Designing a minibinder against a ParB/Sulfiredoxin domain-containing protein

Our target is a ParB/Sulfiredoxin domain-containing protein, with this sequence: MKIIKLNPNQIITLNDYPLYNQKMLHKYLKKCKLGEKLPFIPVLTKVIVRKHFSDEILKKFNKFEKQNQTAKYFMLDGSHRTTALTLAGCKINAIIYEKDKDIINAKKLIVKGKIIENGTLNHNLEENCEILHKHFKEKPYFMTVEQKTKKMIKEKIITTDC

Our starting binder is: SSEKKPKILKNLDSAKEQLKDQARAYLKPKKAEKLIKEIRKVYKKYLLKILDAKSDKERLKAYNKFMLDQYKLLSEFIPDEKILKRIFDGG

Folding the sequences together gives this model.
């Protein structure tokens, strides 16, 4: 089980654009500005995830990857936290799942407040990859956390002065 | 106004998609797809109400009712208030 600090351009975000809970976003942003650590962001390596993509989705991902070579991880959860961290200029503390045991061990961190309980903790590595495949099959476009945050600022969905 | 109408429609779509992801994350595949079908029905209902609304106040009211109805729906499949709160608070 591996904990790593990532830049927002290293993480491929979820297609839940725009964020719908502005109150929670502002709560996380306030915590970030006070120097508080947020719970770890669960991620999968792009190498593991792409094995589960259909040829159609893989073609679109390869096009995105050529323009975004810094992107190395898919996130499973944390759209509000990663947006808040990006707005605050903070790196993102991520927990990497490379095998089933990593997910089992991550579940033990819920009681310590280092992981937010999320339904992806009830699935093994293969099942989580398939959840992401279904997600991107329905919305076949890719953005980094950095790109999504910048787009939300540009479209005035969120502000930098929270 | 027409500008506020597109923004609230994007929010409606985004909330629907995030709830679908949560259904797949918390439920086994067959039950998740059953819930997703119902999530889409609630989405379609409030999409029409928002398109028919005559003011931004009416659109916001419809959006808030959409979120409440989705909460009630998800509570039928995931009867755990702590989990539901986390789903609707976002991650």
């Amino acid at each position: 089980m591996k904990i790593i600090k990532l830049n927002p351009n290293q993480i491929i975000t979820l297609n839940d654009y725009p964020l719908y809970n502005q109150k929670m976003l502002h709560k996380y942003l306030k915590k970030c500005k006070l120097g508080e650590k947020l719970p770890f962001i669960p991620v999968l390596t792009k190498v593991i995830v792409r094995k589960h993509f259909s040829d159609e989705i893989l073609k679109k991902f390869n096009k995105f990857e050529k323009q975004n070579q810094t992107a190395k991880y898919f996130m499973l959860d944390g759209s509000h936290r990663t947006t808040a961290l990006t707005l605050a200029g903070c790196k993102i503390n991520a927990i990497i799942y490379e095998k089933d045991k990593d997910i089992i061990n991550a579940k033990k961190l819920i009681v310590k407040g280092k992981i937010i309980e999320n339904g992806t903790l009830n699935h093994n590595l293969e099942e989580n990859c398939e959840i992401l495949h279904k997600h991107f099959k329905e919305k076949p476009y890719f953005m980094t956390v950095e790109q999504k945050t910048k787009k939300m600022i540009k479209e005035k969905i969120i502000t930098t002065d929270c | 106004s027409s500008e506020k109408k597109p923004k609230i429609l994007k929010n409606l779509d985004s909330a629907k998609e995030q709830l679908k992801d949560q259904a797949r994350a918390y439920l086994k595949p067959k039950k998740a797809e059953k819930l997703i079908k119902e999530i889409r029905k609630v989405y379609k209902k409030y999409l029409l109400k928002i398109l028919d609304a005559k003011s931004d106040k009416e659109r916001l009211k419809a959006y808030n009712k959409f979120m409440l109805d989705q909460y009630k729906l998800l509570s039928e499949f995931i009867p755990d208030e702590k989990i539901l709160k986390r789903i609707f608070d976002g991650g």

Every structure and binding effect here is computed, and none is measured.

In round one, Lys10Leu and Gln18His leave us with a far stronger predicted binder, which becomes the working design. Leu10 still rests on the target's Pro18 but gives up a salt bridge to Glu155. His18, like the glutamine, lies against and hydrogen bonds to target Tyr20. Such modest contact changes don't explain so large a gain.

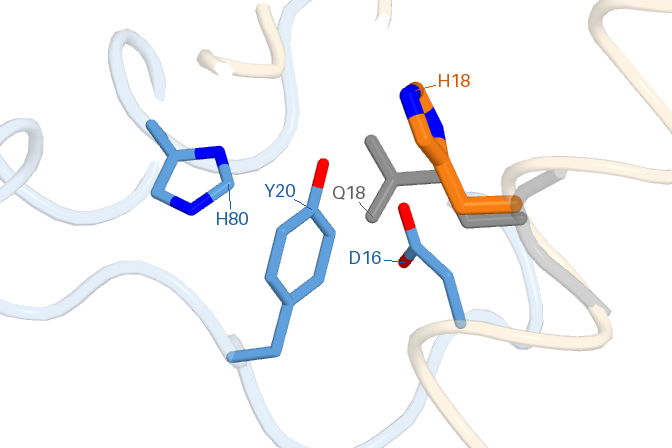
Gln18His near Asp16, Tyr20 and His80, with the old side chain gray, the new one orange and these target residues blue. Throughout, dashed lines are the polar contacts of just the one model drawn; the text counts only contacts that most of the models share.

In round two, the Asp89Glu and Gly91Leu variant is expected to bind far less strongly, and is dropped. Asp89 had contacted the target's Asn21 and Met24, while Gly91 made backbone hydrogen bonds to its Arg81. The variant cannot be placed reliably, so we can only suspect that the tail needs glycine's flexibility.

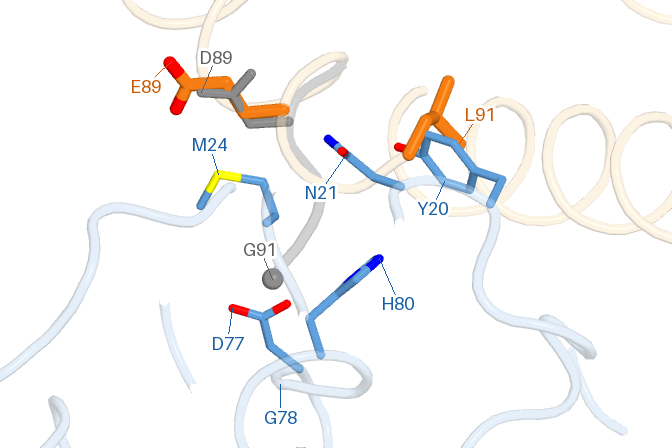
Asp89Glu and Gly91Leu laid onto the earlier design's pose, near target Asn21, Met24 and His80.

Round three brings Lys7Tyr, Tyr26Phe and Phe88Val, a predicted regression from the working design. Positions 7 and 26 keep their neighbors but lose hydrogen bonds to the target backbone, at Ile157 and Gly119 respectively. Val88 preserves a backbone bond to target Tyr20. The lost bonds may account for the decline.

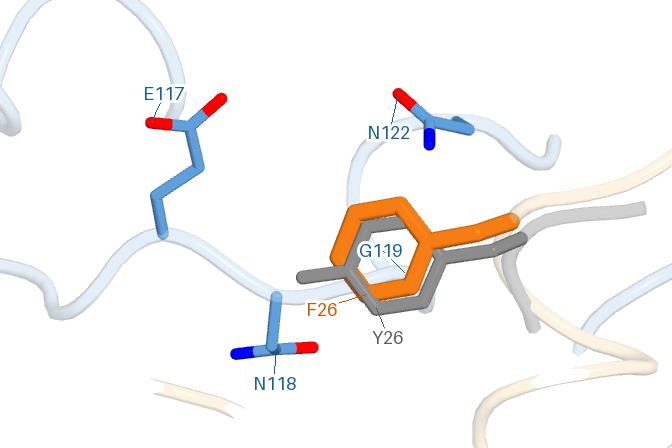
Tyr26Phe beside target Asn118 and Gly119.

In round four, Asn11Gln, Asp21Phe and Tyr63Phe give a stronger modelled binder, and all three are kept. Asp21 had touched and hydrogen bonded to the target's His135. Phe21 nestles among target Leu14, Leu76, Thr120, Ile131, Leu132 and His135, a largely hydrophobic pocket. Positions 11 and 63 stay much as before near target Tyr20, so filling the pocket is the likeliest cause, though it isn't isolated here.

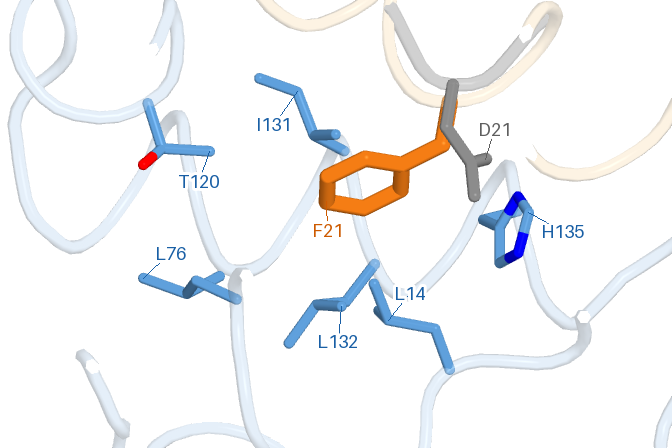
Asp21Phe among target Leu14, Leu76, Thr120, Ile131, Leu132 and His135.

In round five, the Leu10Met, Phe21Asp and Asp89Asn variant is predicted to bind far less strongly. No trustworthy arrangement of the complex emerges, leaving no new contacts to read. Trading the pocket's aromatic ring for a short carboxylate is a plausible cause.

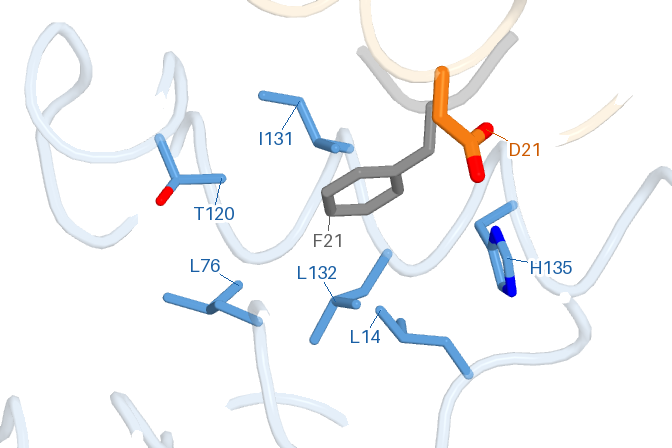
Phe21Asp with target Leu14, Ile131 and His135.

Round six, Glu17Ala with Phe21Asn, is a large computed step back from the working design. Asn21 only grazes the target's Ile131 and His135, and Ala17 largely lets go of its Lys139. A short polar residue seems a poor fit for the pocket even without a charge.

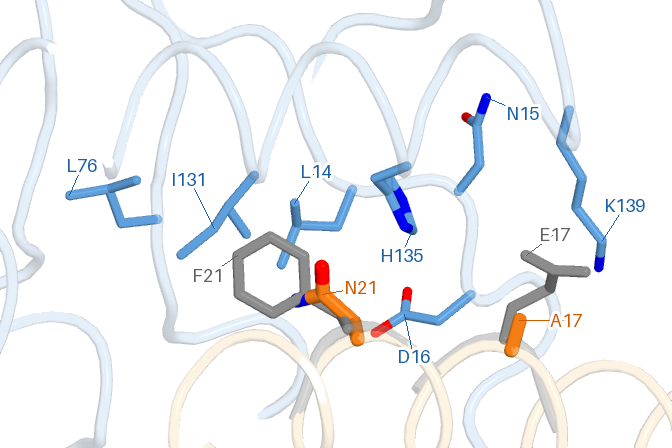
Phe21Asn and Glu17Ala near target Ile131, His135 and Lys139.

In round seven, Ser14Tyr and Phe21Ile leave a much weaker predicted binder. Tyr14 still meets the target's Pro18 but loses serine's hydrogen bonds to the backbone there and at Asp16. Ile21 reaches only target Leu14 and His135, suggesting that hydrophobicity is not enough.

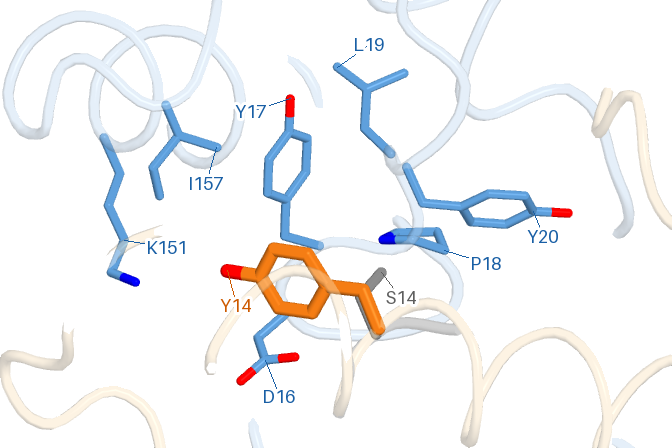
Ser14Tyr beside target Asp16, Tyr17 and Pro18.

In round eight, the Leu10Ser and Ala25His variant is expected to bind less strongly. Ser10 remains on the target's Pro18. His25 adds contacts with target Thr120 and Ile131, while the binder's Phe21 loses target Leu76. Histidine may crowd the pocket's rim, or serine may offer too little nonpolar surface.

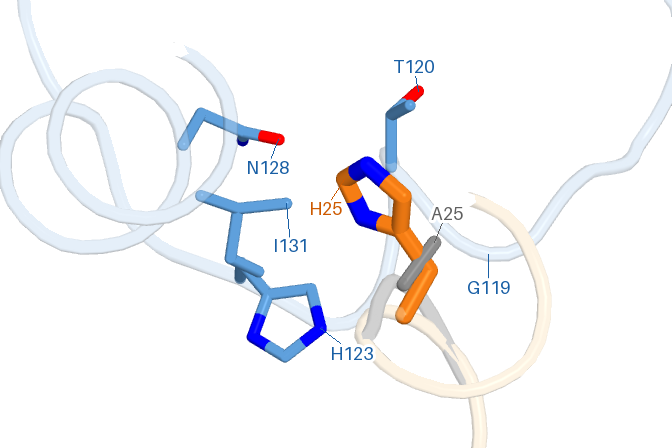
Ala25His near target Gly119, Thr120, His123 and Ile131.

Round nine brings Phe21Leu and Phe88Pro, a large predicted regression. Leu21, like isoleucine, reaches only the target's Leu14 and His135. Pro88 keeps the backbone bond to target Tyr20, but the binder's Gly91 loses one bond to target Arg81. An underfilled pocket and a proline-strained helix could both contribute.

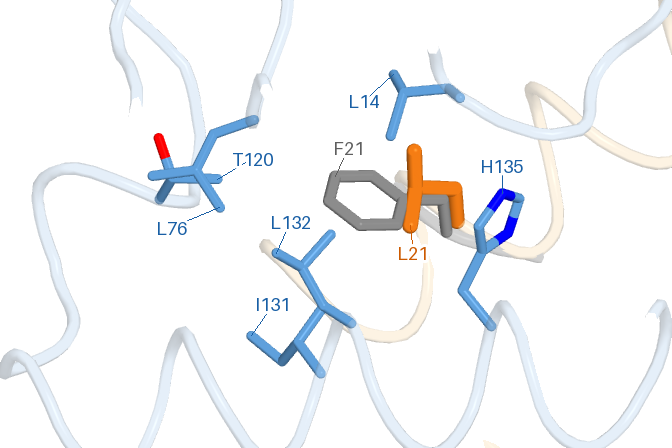
Phe21Leu with target Leu14, Leu132 and His135.

In round ten, Glu33Gln and Arg86Met leave an about equally good modelled binder, so the working design stays. Glu33 had scarcely reached the target's Lys134, and Gln33 has no stable partner. Met86 rests on target Glu117, giving up arginine's bond to that backbone and its contact with target Ile116. Neither original side chain looks essential.

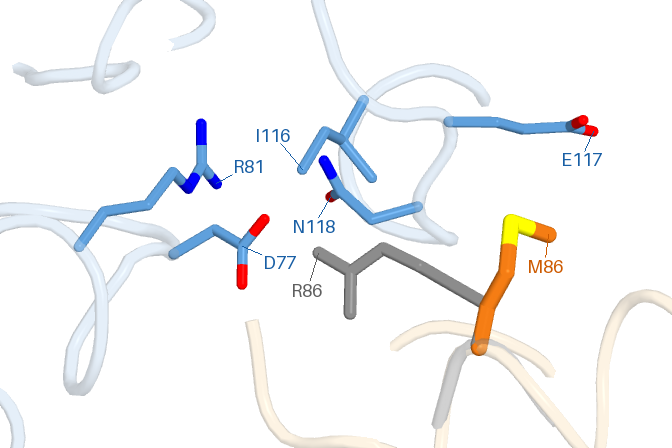
Arg86Met near target Ile116 and Glu117.

In round eleven, the Glu17Leu and Ala25Val variant is predicted to bind more strongly, and becomes the working design. Glu17 had sat near the target's Glu138, two negative charges together, whereas Leu17 lies against target Asn15 and His135. Val25 keeps alanine's contacts and adds target Thr120 and Ile131. Less repulsion and more nonpolar burial may outweigh a lost salt bridge between binder Asp13 and target Lys139.

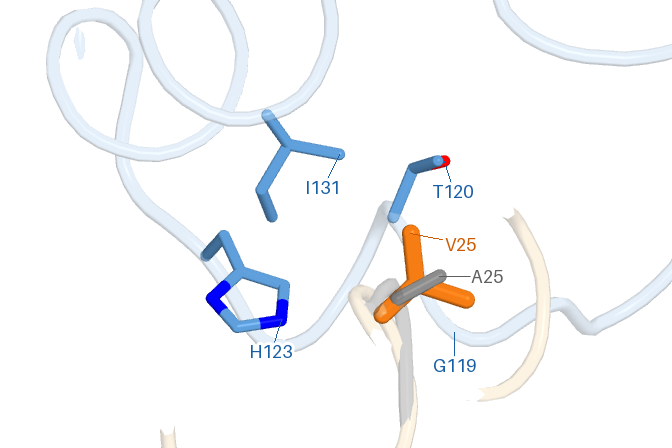
Ala25Val beside target Gly119, Thr120, His123 and Ile131.

Round twelve, Leu10Asn with Tyr26Glu, brings no real computed change and is not kept. Asn10 still touches the target's Pro18. Glu26 loses the ring's packing but retains the hydrogen bond to the backbone of target Gly119. Phenylalanine did the opposite, hinting that the bond matters more than the ring.

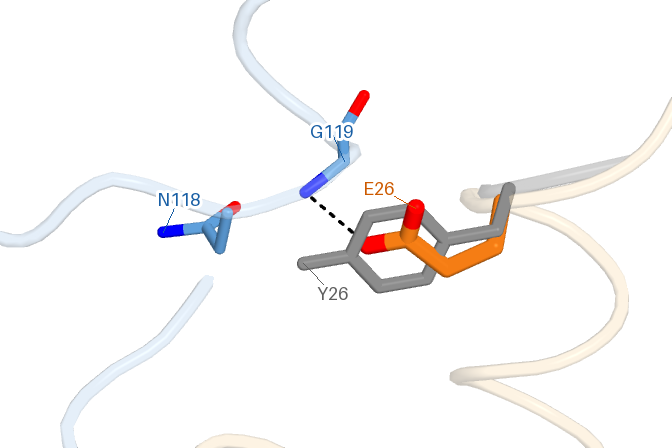
Tyr26Glu beside target Asn118 and Gly119.

In round thirteen, Lys7Leu, Ser14Met and Leu17His leave predicted binding about equal, and the working design stands. Leu7 and Met14 lose hydrogen bonds to the target backbone, and the binder's His18 loses target Tyr20. In apparent compensation, Met14 spreads across target Asp16, Tyr17, Pro18 and Tyr20, and His17 hydrogen bonds to target His135.

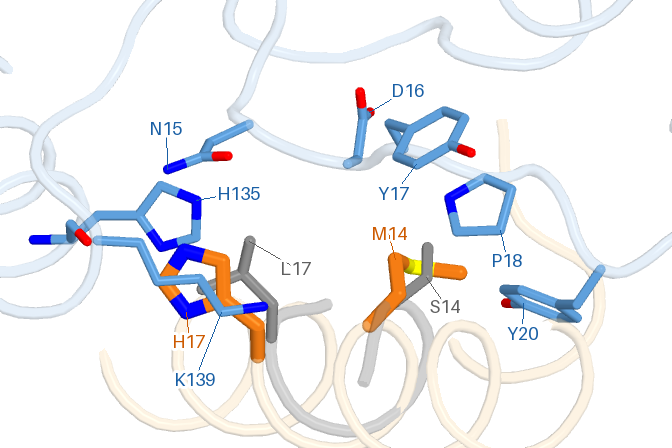
Leu17His and Ser14Met near target Pro18, Tyr20, His135 and Lys139.

In round fourteen, the Leu10Thr, Phe21Ile and Val25Ala variant is expected to bind far less strongly. All three side chains shrink. Thr10 leaves the target's Pro18, Ile21 loses its Thr120 and Leu132, and Ala25 loses its Thr120 and Ile131. The cost may well be shared.

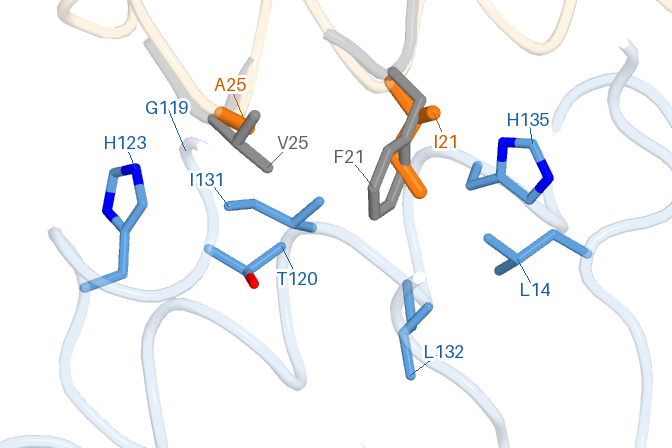
Phe21Ile and Val25Ala among target Leu14, Thr120, Ile131 and Leu132.

Round fifteen brings Gln11Glu and Asp89Glu, with no appreciable predicted change, and neither is kept. Position 11 remains marginal, and Glu89 reproduces aspartate's contacts with the target's Asn21 and Met24. That tolerance points toward Gly91Leu as the trouble in round two, although the surrounding sequence now differs.

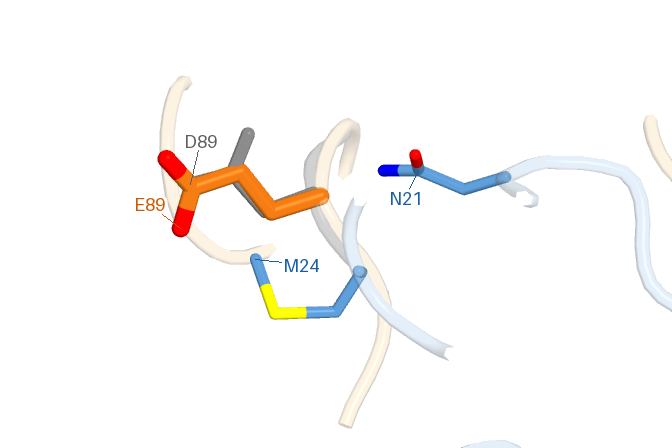
Asp89Glu beside target Asn21 and Met24.

In round sixteen, Phe21Arg and Met67Leu leave an about equally good modelled binder, and the working design stays. Arg21 lies against fewer pocket residues, just the target's Leu14 and His135, but hydrogen bonds to the backbone of its Leu76. Leu67 only brushes target Tyr20, where methionine sat snugly. Arginine's length and extra bond may substitute for the ring, so reach seems important here.

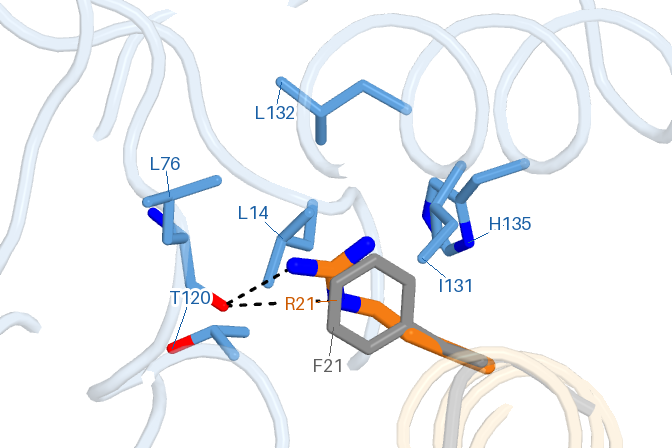
Phe21Arg with target Leu14, Leu76 and His135.

In round seventeen, the Lys7Val, Leu10Tyr and Leu17His variant is predicted to bind about as strongly, and is not adopted. Val7 touches the target's Ile157 without lysine's hydrogen bond, and Tyr10 stays on its Pro18. His17 bonds to target His135, and binder Asp13 regains its salt bridge to target Lys139, perhaps balancing the loss.

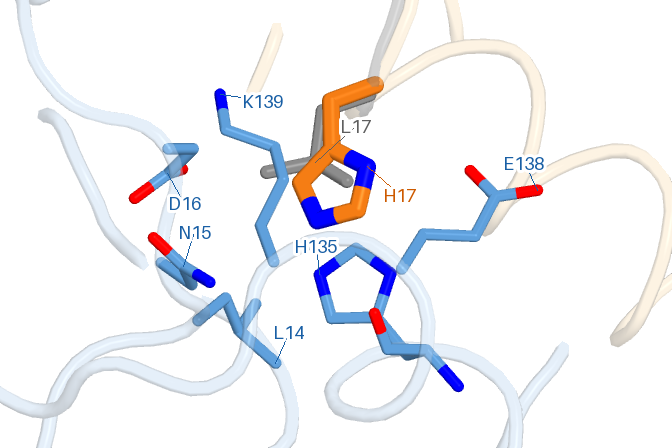
Leu17His near target Asn15, His135 and Lys139.

The best design, then, comes from round eleven. It carries Lys10Leu, Asn11Gln, Glu17Leu, Gln18His, Asp21Phe, Ala25Val and Tyr63Phe, and is predicted to bind far better than the start, with a confidently modelled interface.

Its sequence is: SSEKKPKILLQLDSAKLHLKFQARVYLKPKKAEKLIKEIRKVYKKYLLKILDAKSDKERLKAFNKFMLDQYKLLSEFIPDEKILKRIFDGG

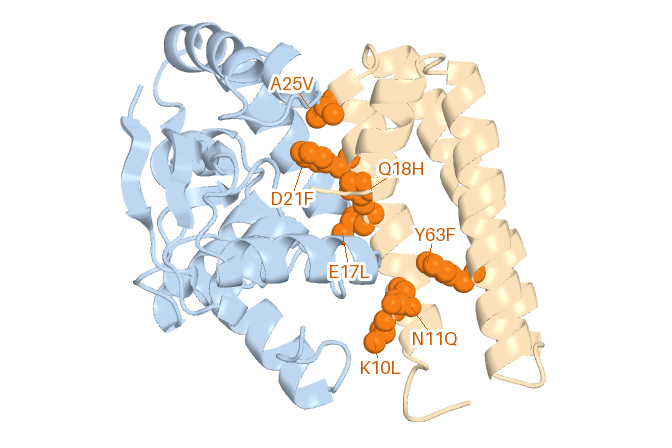
The whole final complex, target pale blue and binder pale orange, with side chains that differ from the start as orange spheres.

So what does this target want? The predictions favor an interface carried by the binder's first helix, with phenylalanine at 21 reaching into the hydrophobic pocket and arginine a possible alternative. Beside it they favor valine at 25 and an uncharged leucine or histidine at 17. Leucine at 10 and histidine at 18 help as a pair, though 10 accepts several substitutes. Position 26 appears to need a hydrogen-bonding side chain, and the binder's Lys20, Arg24 and Arg40 complement the target's Glu138.

The predictions argue against aspartate, asparagine, leucine or isoleucine at binder position 21, an acid at 17, and leucine in place of the terminal glycine. Because mutations always came in groups, each of these preferences remains an inference.